An arginine at the end of a helix was the most distinctive residue of this site, because the binder held it by its backbone as well as by its charge. The target was pyrimidine 5'-nucleotidase from Saccharomycetales, and the binder was a 73-residue minibinder. Every structure and outcome here came from a model's prediction, and none from an experiment.

The target sequence: MTQDTPKADGIVLFVDIDNTLYTKDKGVDTLMGERINNYFQTELGLDSAHATELHQRYYREYGIALDGLLRHHKIDIDEYNRLVDDSLPLDKILKRDEPLRRMLQRLDRTKVSKLWLFTNAYKTHGERVAKLVGVDDLIDGLTYCDYYHLPLHCKPKPEAYEKAMKQAGVTDKSKCWFVDDSALNIRAAKNFGWAESAYLHYPGAPEIPAGTPGVVEISHIEDLPQVWPDIFLPEPVDNTDSTPNGTTNVSTNGNGVANGAINGSTNGIATSN

The starting binder: MTEEEKLKELAEDIKNLIEGGLFPSIEELVSFAEQENFGQVLYNASPEAVSYIADMYDEKGKDYVIEKIKEEM

Predicted complex (target, then binder):
Amino acid sequence: MTQDTPKADGIVLFVDIDNTLYTKDKGVDTLMGERINNYFQTELGLDSAHATELHQRYYREYGIALDGLLRHHKIDIDEYNRLVDDSLPLDKILKRDEPLRRMLQRLDRTKVSKLWLFTNAYKTHGERVAKLVGVDDLIDGLTYCDYYHLPLHCKPKPEAYEKAMKQAGVTDKSKCWFVDDSALNIRAAKNFGWAESAYLHYPGAPEIPAGTPGVVEISHIEDLPQVWPDIFLPEPVDNTDSTPNGTTNVSTNGNGVANGAINGSTNGIATSN
Amino acid sequence: MTEEEKLKELAEDIKNLIEGGLFPSIEELVSFAEQENFGQVLYNASPEAVSYIADMYDEKGKDYVIEKIKEEM
Repeated sequence: MTQDTPKADGIVLFVDIDNTLYTKDKGVDTLMGERINNYFQTELGLDSAHATELHQRYYREYGIALDGLLRHHKIDIDEYNRLVDDSLPLDKILKRDEPLRRMLQRLDRTKVSKLWLFTNAYKTHGERVAKLVGVDDLIDGLTYCDYYHLPLHCKPKPEAYEKAMKQAGVTDKSKCWFVDDSALNIRAAKNFGWAESAYLHYPGAPEIPAGTPGVVEISHIEDLPQVWPDIFLPEPVDNTDSTPNGTTNVSTNGNGVANGAINGSTNGIATSN
Repeated sequence: MTEEEKLKELAEDIKNLIEGGLFPSIEELVSFAEQENFGQVLYNASPEAVSYIADMYDEKGKDYVIEKIKEEM
């Protein structure tokens, strides 16, 4: 992915990575927390109880435990990335996600000039996720939290949204649309002036009141065409050649008999590659 | 920083977040911080001030924190 800055000429759709491009039930955040806790133990020389206490304290005080590490300790950021972010077994957890890919391919690019990832994680993590779920070739760029330059400019800080706009080449906040599973990040985008947001609301997460202007609620990223139909092309009608007469349902018209297997099957399957 | 300085910093930061539209009220702000964490919500406050309000919340609870901050507003 390149981060060049040609001016965007339409909507820029900013999309969070973790728990948004893949779902929370993959447990990536839990594994990340365990790796961070292990880092506190091995690299700061703390026993398990003290590592947990300090990790939780930095999270509470800074919002991102790495910020506390960077401010209070001399750490090797390359080693931190290797032992924490890059150590995650993502290739065993995340798989190519054809439904996600097909949905993103339906974006109407006459209206959405850029699809832009926007993460509080580091660059290599974001690139790896995008590749593993199979959408890296659809993404025009990636804004990440730069661990090498303090202060950290991460969501929900205004500087994060400013950086994302600069990198994507958009100056008009009314062209910025956003998808994130963090209510705080969504509130911050709206307050910053971004026009439309989809809040991916997991059970138990904070509420954003229904009817809040410029915010729609979704339960899965594949809900985007239902809440934002005007920026997606229609689903292709599958009437193909499902033929070998195959499994799709056009047709059928059926005769089904024995078949039993009717599948309503002969219609409605779309294939796009 | 003294406790009075921390409270003044917190009250000013929270006031700015509410007046800037990020949260409609201190009650909603504290509810978000309870569910998330104070450092993410109060991203402009010093770590010492954030630690102070987080500790106060743990020791005295939500209603006490809200009232203490309101007294400084």

That arginine, the target's Arg60, formed a backbone hydrogen bond with binder Gly39 and a salt bridge with binder Asp58. Around it, the binder's third helix and the preceding loop covered target residues Tyr59 to Gly63. Binder Leu22, Phe23 and Phe32 rested on another patch, made of the target's Ala183, Leu184, Arg187, Ala188, Asn191 and Pro206. Each candidate was built from the best design so far, the incumbent, and judged against it.

The first candidate had alanine in place of Pro47, in the binder's third helix, and it ranked about level with the start. Alanine lay against the target's Tyr62 just as proline had, so the ring seemed dispensable. The change was not kept.

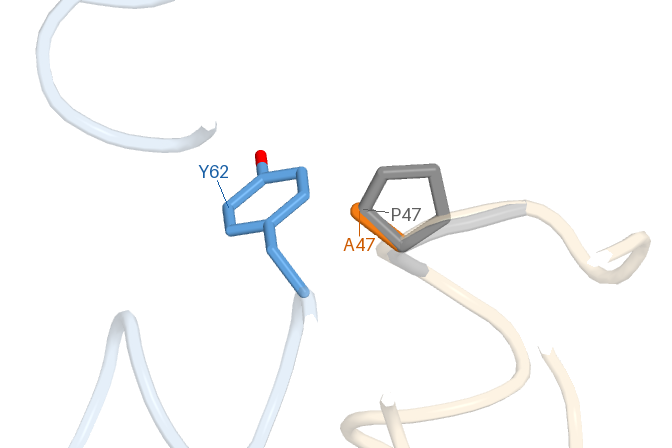
Alanine in place of Pro47 by target Tyr62, with the old binder overlaid on the new pose; in close-ups the old side chain is gray, the new one orange and target residues blue. In every panel, a dashed line is a polar contact in that particular model; the text counts only contacts that most of the models share.

Isoleucine in place of Leu22, with tryptophan in place of Pro24, came out behind in the prediction and was dropped. Both sat in the loop after the first helix. Isoleucine gained a backbone hydrogen bond to target Arg187 but stopped packing against it, as did binder Phe23, while tryptophan only grazed the target. Poorer cover of the arginine may have been the cost, though neither change could be blamed alone.

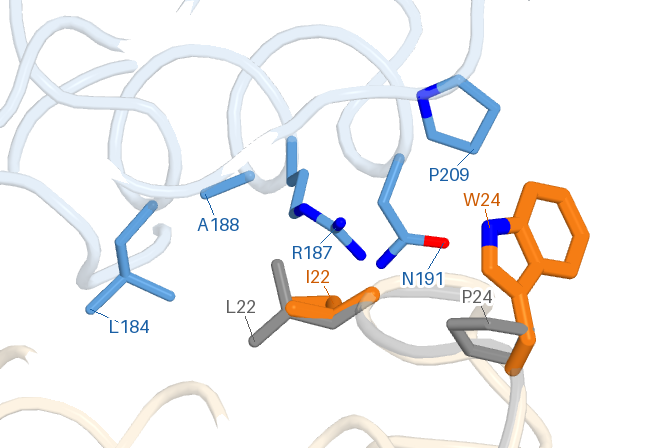
Isoleucine in place of Leu22 and tryptophan in place of Pro24, old binder overlaid, near target Leu184, Arg187, Ala188, Asn191 and Pro209.

With lysine in place of Leu17 and isoleucine in place of Ala54, the modelled interaction got stronger, and this pair became the incumbent. Position 17, in the first helix, made no lasting target contact either way. In the third helix, alanine's backbone hydrogen bond to target Arg60 gave way to isoleucine lying across Arg57, Arg60 and Glu61, whose carbon stems can suit a nonpolar partner. Binder Ser51 gained hydrogen bonds to Arg57, and binder Asp55 a salt bridge, although Gly20 and Glu28 lost their links to target Asn191 and Arg187. Isoleucine looked the likelier cause, but it was not tested alone.

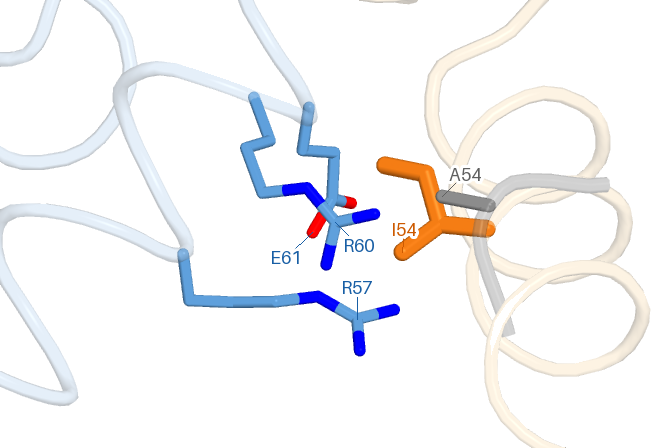
Isoleucine in place of Ala54, with target Arg57, Arg60 and Glu61.

Serine in place of Asn37 ranked better and was carried forward. In the loop after the second helix, asparagine had hydrogen-bonded to target Tyr59. Serine bonded instead to the backbone of Tyr59 and Arg60, still resting against the tyrosine, and binder Glu28 recovered its salt bridge with target Arg187. A short hydroxyl side chain probably fitted closer to the target's main chain.

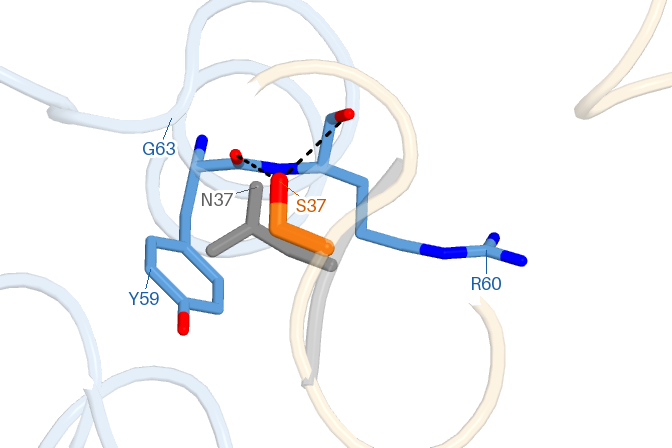
Serine in place of Asn37, with target Tyr59, Arg60 and Gly63.

Next came histidine in place of Gln35 and tyrosine in place of Val41, which left the prediction essentially unchanged. Histidine, in the second helix, stayed on target Pro206 but lacked glutamine's hydrogen bond to the Gly204 backbone. Tyrosine, in the following loop, settled on target Leu184, which valine had only brushed, while binder Ser37 lost its bond to Arg60. Gains and losses may have cancelled, and the incumbent stayed.

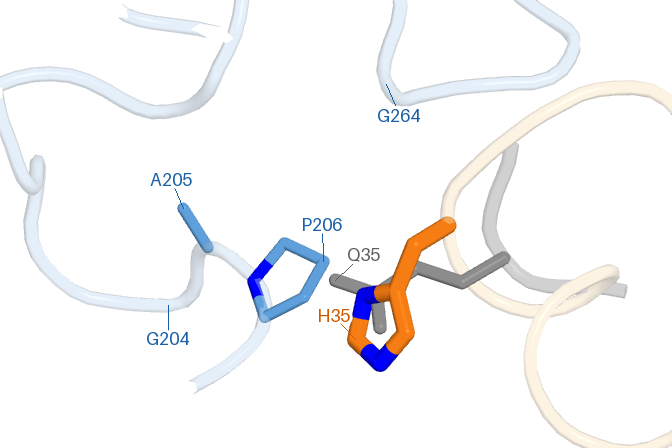
Histidine in place of Gln35, with target Gly204, Ala205, Pro206 and Gly264.

Threonine in place of Gly39, together with tryptophan in place of the binder's Tyr57, scored far below the incumbent and was discarded. Threonine still bonded to the backbone of target Arg60, but now pressed against Arg60 through Gly63, and binder Ser37 lost its hold on Tyr59 and Arg60. Tryptophan, in the third helix, found no stable partner. A branched side chain may have crowded a loop suited to glycine, though the changes were not separated.

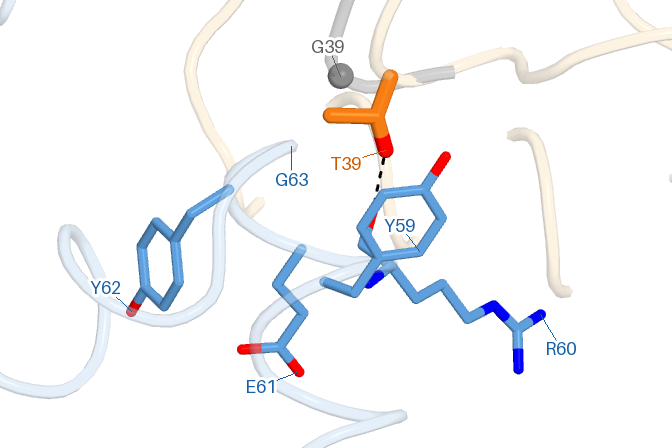
Threonine in place of Gly39, with target Tyr59, Arg60, Glu61, Tyr62 and Gly63.

Alanine in place of Val50 and glutamate in place of Asp58, both in the third helix, made the modelled interaction much weaker and were not kept. Alanine hardly reached target Glu61, where valine had packed. The longer glutamate formed salt bridges with both Arg57 and Arg60 of the target, while binder Ser51 lost its backbone bond to Arg57 and gained a bond to Glu61. Extra charge pairing did not rescue the pair, perhaps because snug packing mattered more.

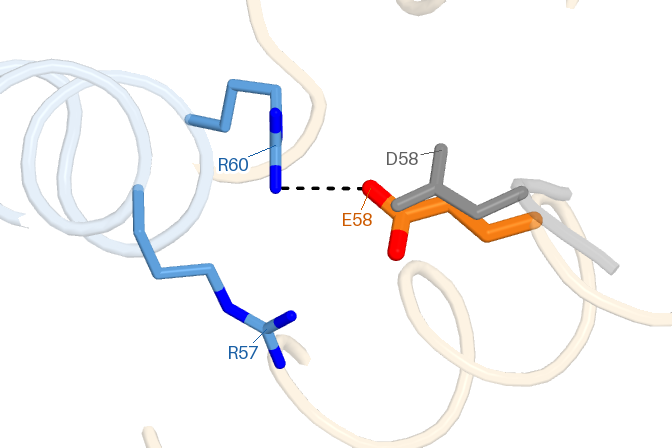
Glutamate in place of Asp58, with target Arg57 and Arg60.

The following candidate carried asparagine in place of both Glu36 and Ser37, and it ranked far worse. At the end of the second helix, position 36 drew back from target Pro206. Position 37 returned to its original hydrogen bond with target Tyr59, giving up serine's backbone bonds. Since serine alone had outranked asparagine, the reversal plausibly explained part of the drop. The incumbent stood.

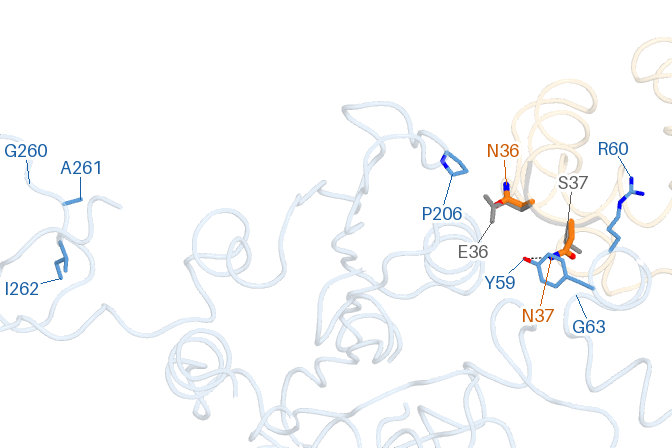
Asparagine in place of Glu36 and Ser37, with target Tyr59, Arg60, Gly63, Pro206, Gly260, Ala261 and Ile262.

Glutamate in place of Asp55, with valine in place of Tyr57, finished roughly even and was not adopted. Neither new residue in the third helix held on to the target. The salt bridge to target Arg57 vanished, and binder Ser51 traded its bonds to that arginine for a bond to Glu61. The polar links to Arg57 therefore seemed replaceable.

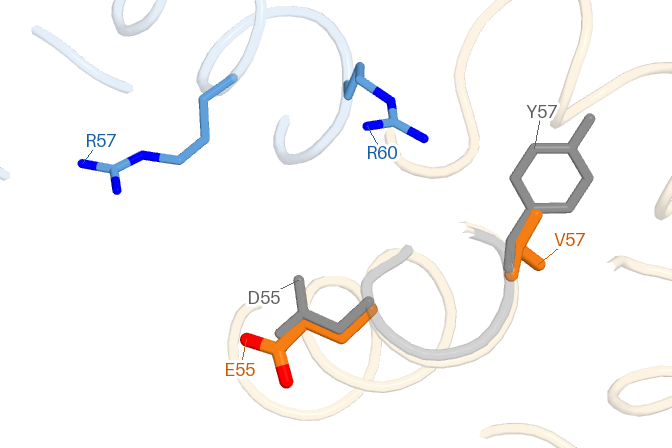
Glutamate in place of Asp55 and valine in place of binder Tyr57, with target Arg57 and Arg60.

Alanine in place of Leu22 was expected to hurt binding, and leucine stayed. Alanine kept the backbone hydrogen bond and packing with target Arg187, but touched Asn191 instead of Ala188. Far along the interface, binder Ser51 and Asp55 let go of target Arg57. A methyl group was probably too small to fill leucine's space.

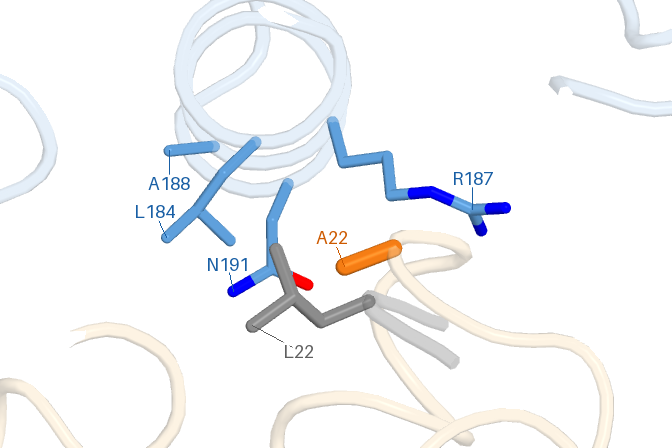
Alanine in place of Leu22, with target Leu184, Arg187, Ala188 and Asn191.

Lysine in place of Leu22 came out far behind in the prediction and was also set aside. The backbone bond to target Arg187 survived, but the side chain left Arg187 and Ala188 for Asn191. Losing nonpolar packing while bringing a positive charge near an arginine could account for the size of the fall.

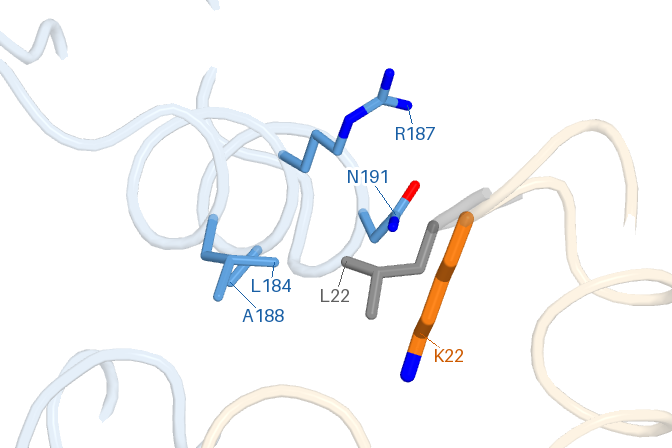
Lysine in place of Leu22, with target Leu184, Arg187, Ala188 and Asn191.

Serine in place of Gly20, in the first helix, made no real difference to the ranking, so glycine remained. Serine hydrogen-bonded to target Asn191, which glycine had only skimmed. Such a bond may gain little when water can serve the same groups.

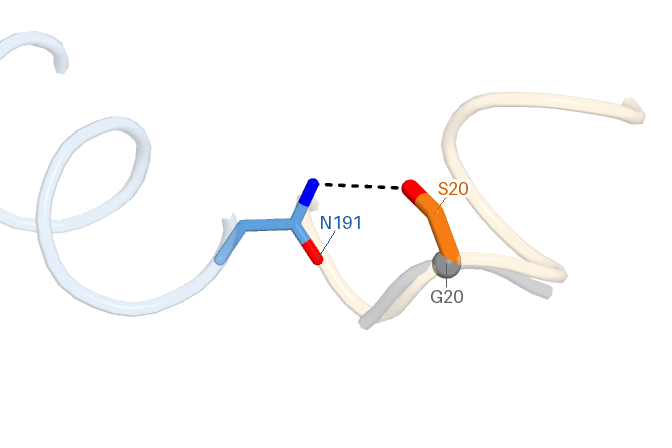
Serine in place of Gly20, with target Asn191.

Methionine in place of both Phe32 and Gln35, in the second helix, ranked much worse and was dropped. Phenylalanine had covered target Ala183, Leu184 and Pro206, and glutamine had lain on Pro206 while bonding to the Gly204 backbone. The model could not place this candidate reliably, so no new contacts could be read. Losing the flat ring, the amide or both may have unsettled the fit.

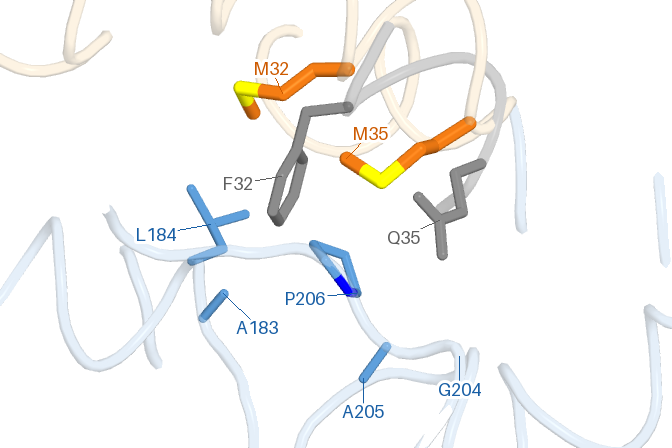
Methionine in place of Phe32 and Gln35, laid onto the earlier design's pose, with target Ala183, Leu184, Gly204, Ala205 and Pro206.

Alanine in place of Gln40, with threonine in place of Tyr57, scored above the incumbent and replaced it. Glutamine, in the loop before the third helix, had bonded to the backbone of target Gly63. Alanine made only glancing contact, and threonine had no steady partner, but binder Val41 now packed against target Leu184. Trimming a side chain may have let the loop settle, although the contacts did not clearly explain the gain or show which change earned it.

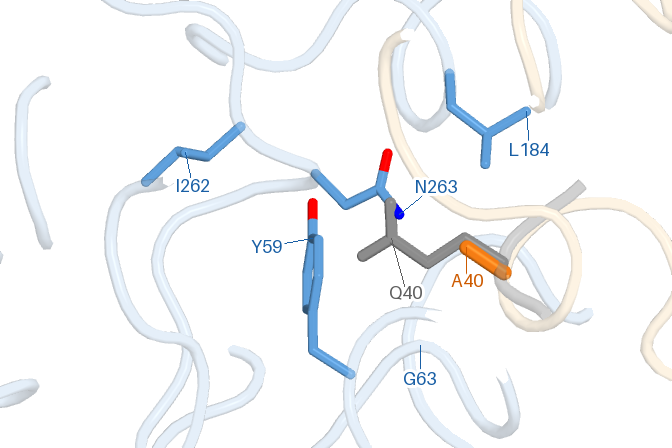
Alanine in place of Gln40, with target Tyr59, Gly63, Leu184, Ile262 and Asn263.

Tyrosine in place of Phe23 weakened the modelled interaction and was not kept. The ring stayed on target Arg187 but left Leu184. Binder Val41 also came off Leu184, and binder Leu22 came off target Ala188. The added hydroxyl seemed to disturb a closely fitted nonpolar cluster.

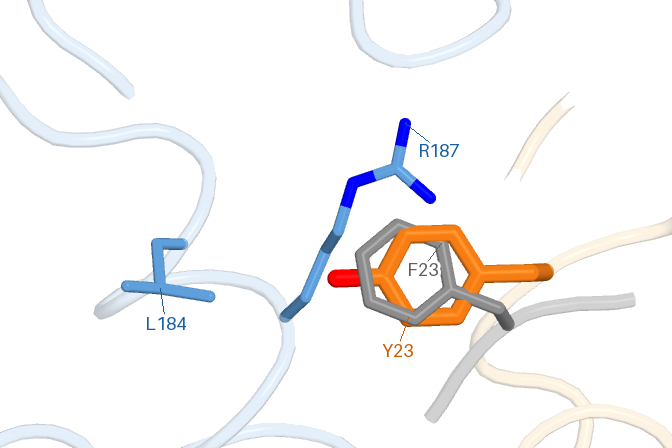
Tyrosine in place of Phe23, with target Leu184 and Arg187.

Methionine in place of Phe38, combined with alanine in place of Val50, ranked worse, leaving the incumbent in place. Loop position 38 only brushed target Arg60 with either residue. Alanine again fell short of target Glu61, despite a new hydrogen bond to that glutamate from binder Ser51. Both candidates with this alanine had lost ground, which pointed to valine's packing without isolating it.

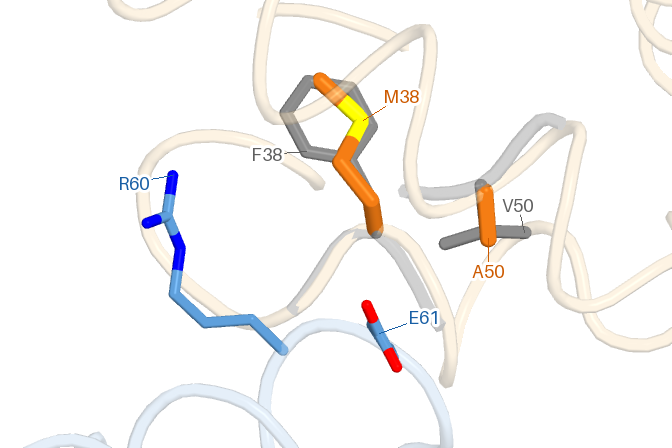
Methionine in place of Phe38 and alanine in place of Val50, with target Arg60 and Glu61.

The best design overall therefore carried Lys17, Ser37, Ala40, Ile54 and Thr57. It ranked far better than the start, and its interface was predicted with confidence.

Its sequence: MTEEEKLKELAEDIKNKIEGGLFPSIEELVSFAEQESFGAVLYNASPEAVSYIIDMTDEKGKDYVIEKIKEEM

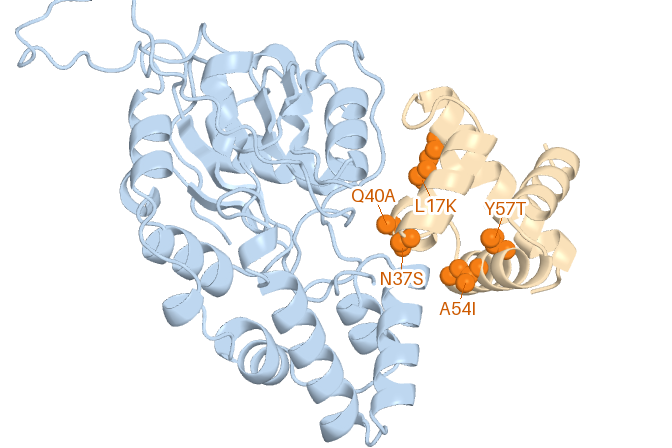
The final complex, with the target pale blue, the binder pale orange and side chains that differ from the start as orange spheres.

Around the target's Arg60, the predictions favored a close fit to the backbone, with serine at binder position 37 and probably glycine at 39. They also favored designs with Val50 and Ile54 lying along the stems of the target's charged residues, and with Asp58 paired to Arg60. On the patch around target Leu184 and Arg187, they favored leucine at binder position 22 and phenylalanine at 23, with Phe32 and Gln35 retained against target Pro206.

The predictions argued against shrinking or charging position 22, adding a hydroxyl at 23 and, less certainly, adding bulk at 39 or trimming 50. Extra hydrogen bonds and salt bridges were no guarantee of a better rank. What the model favored on this target was well-fitted nonpolar packing, together with small residues where the backbones met.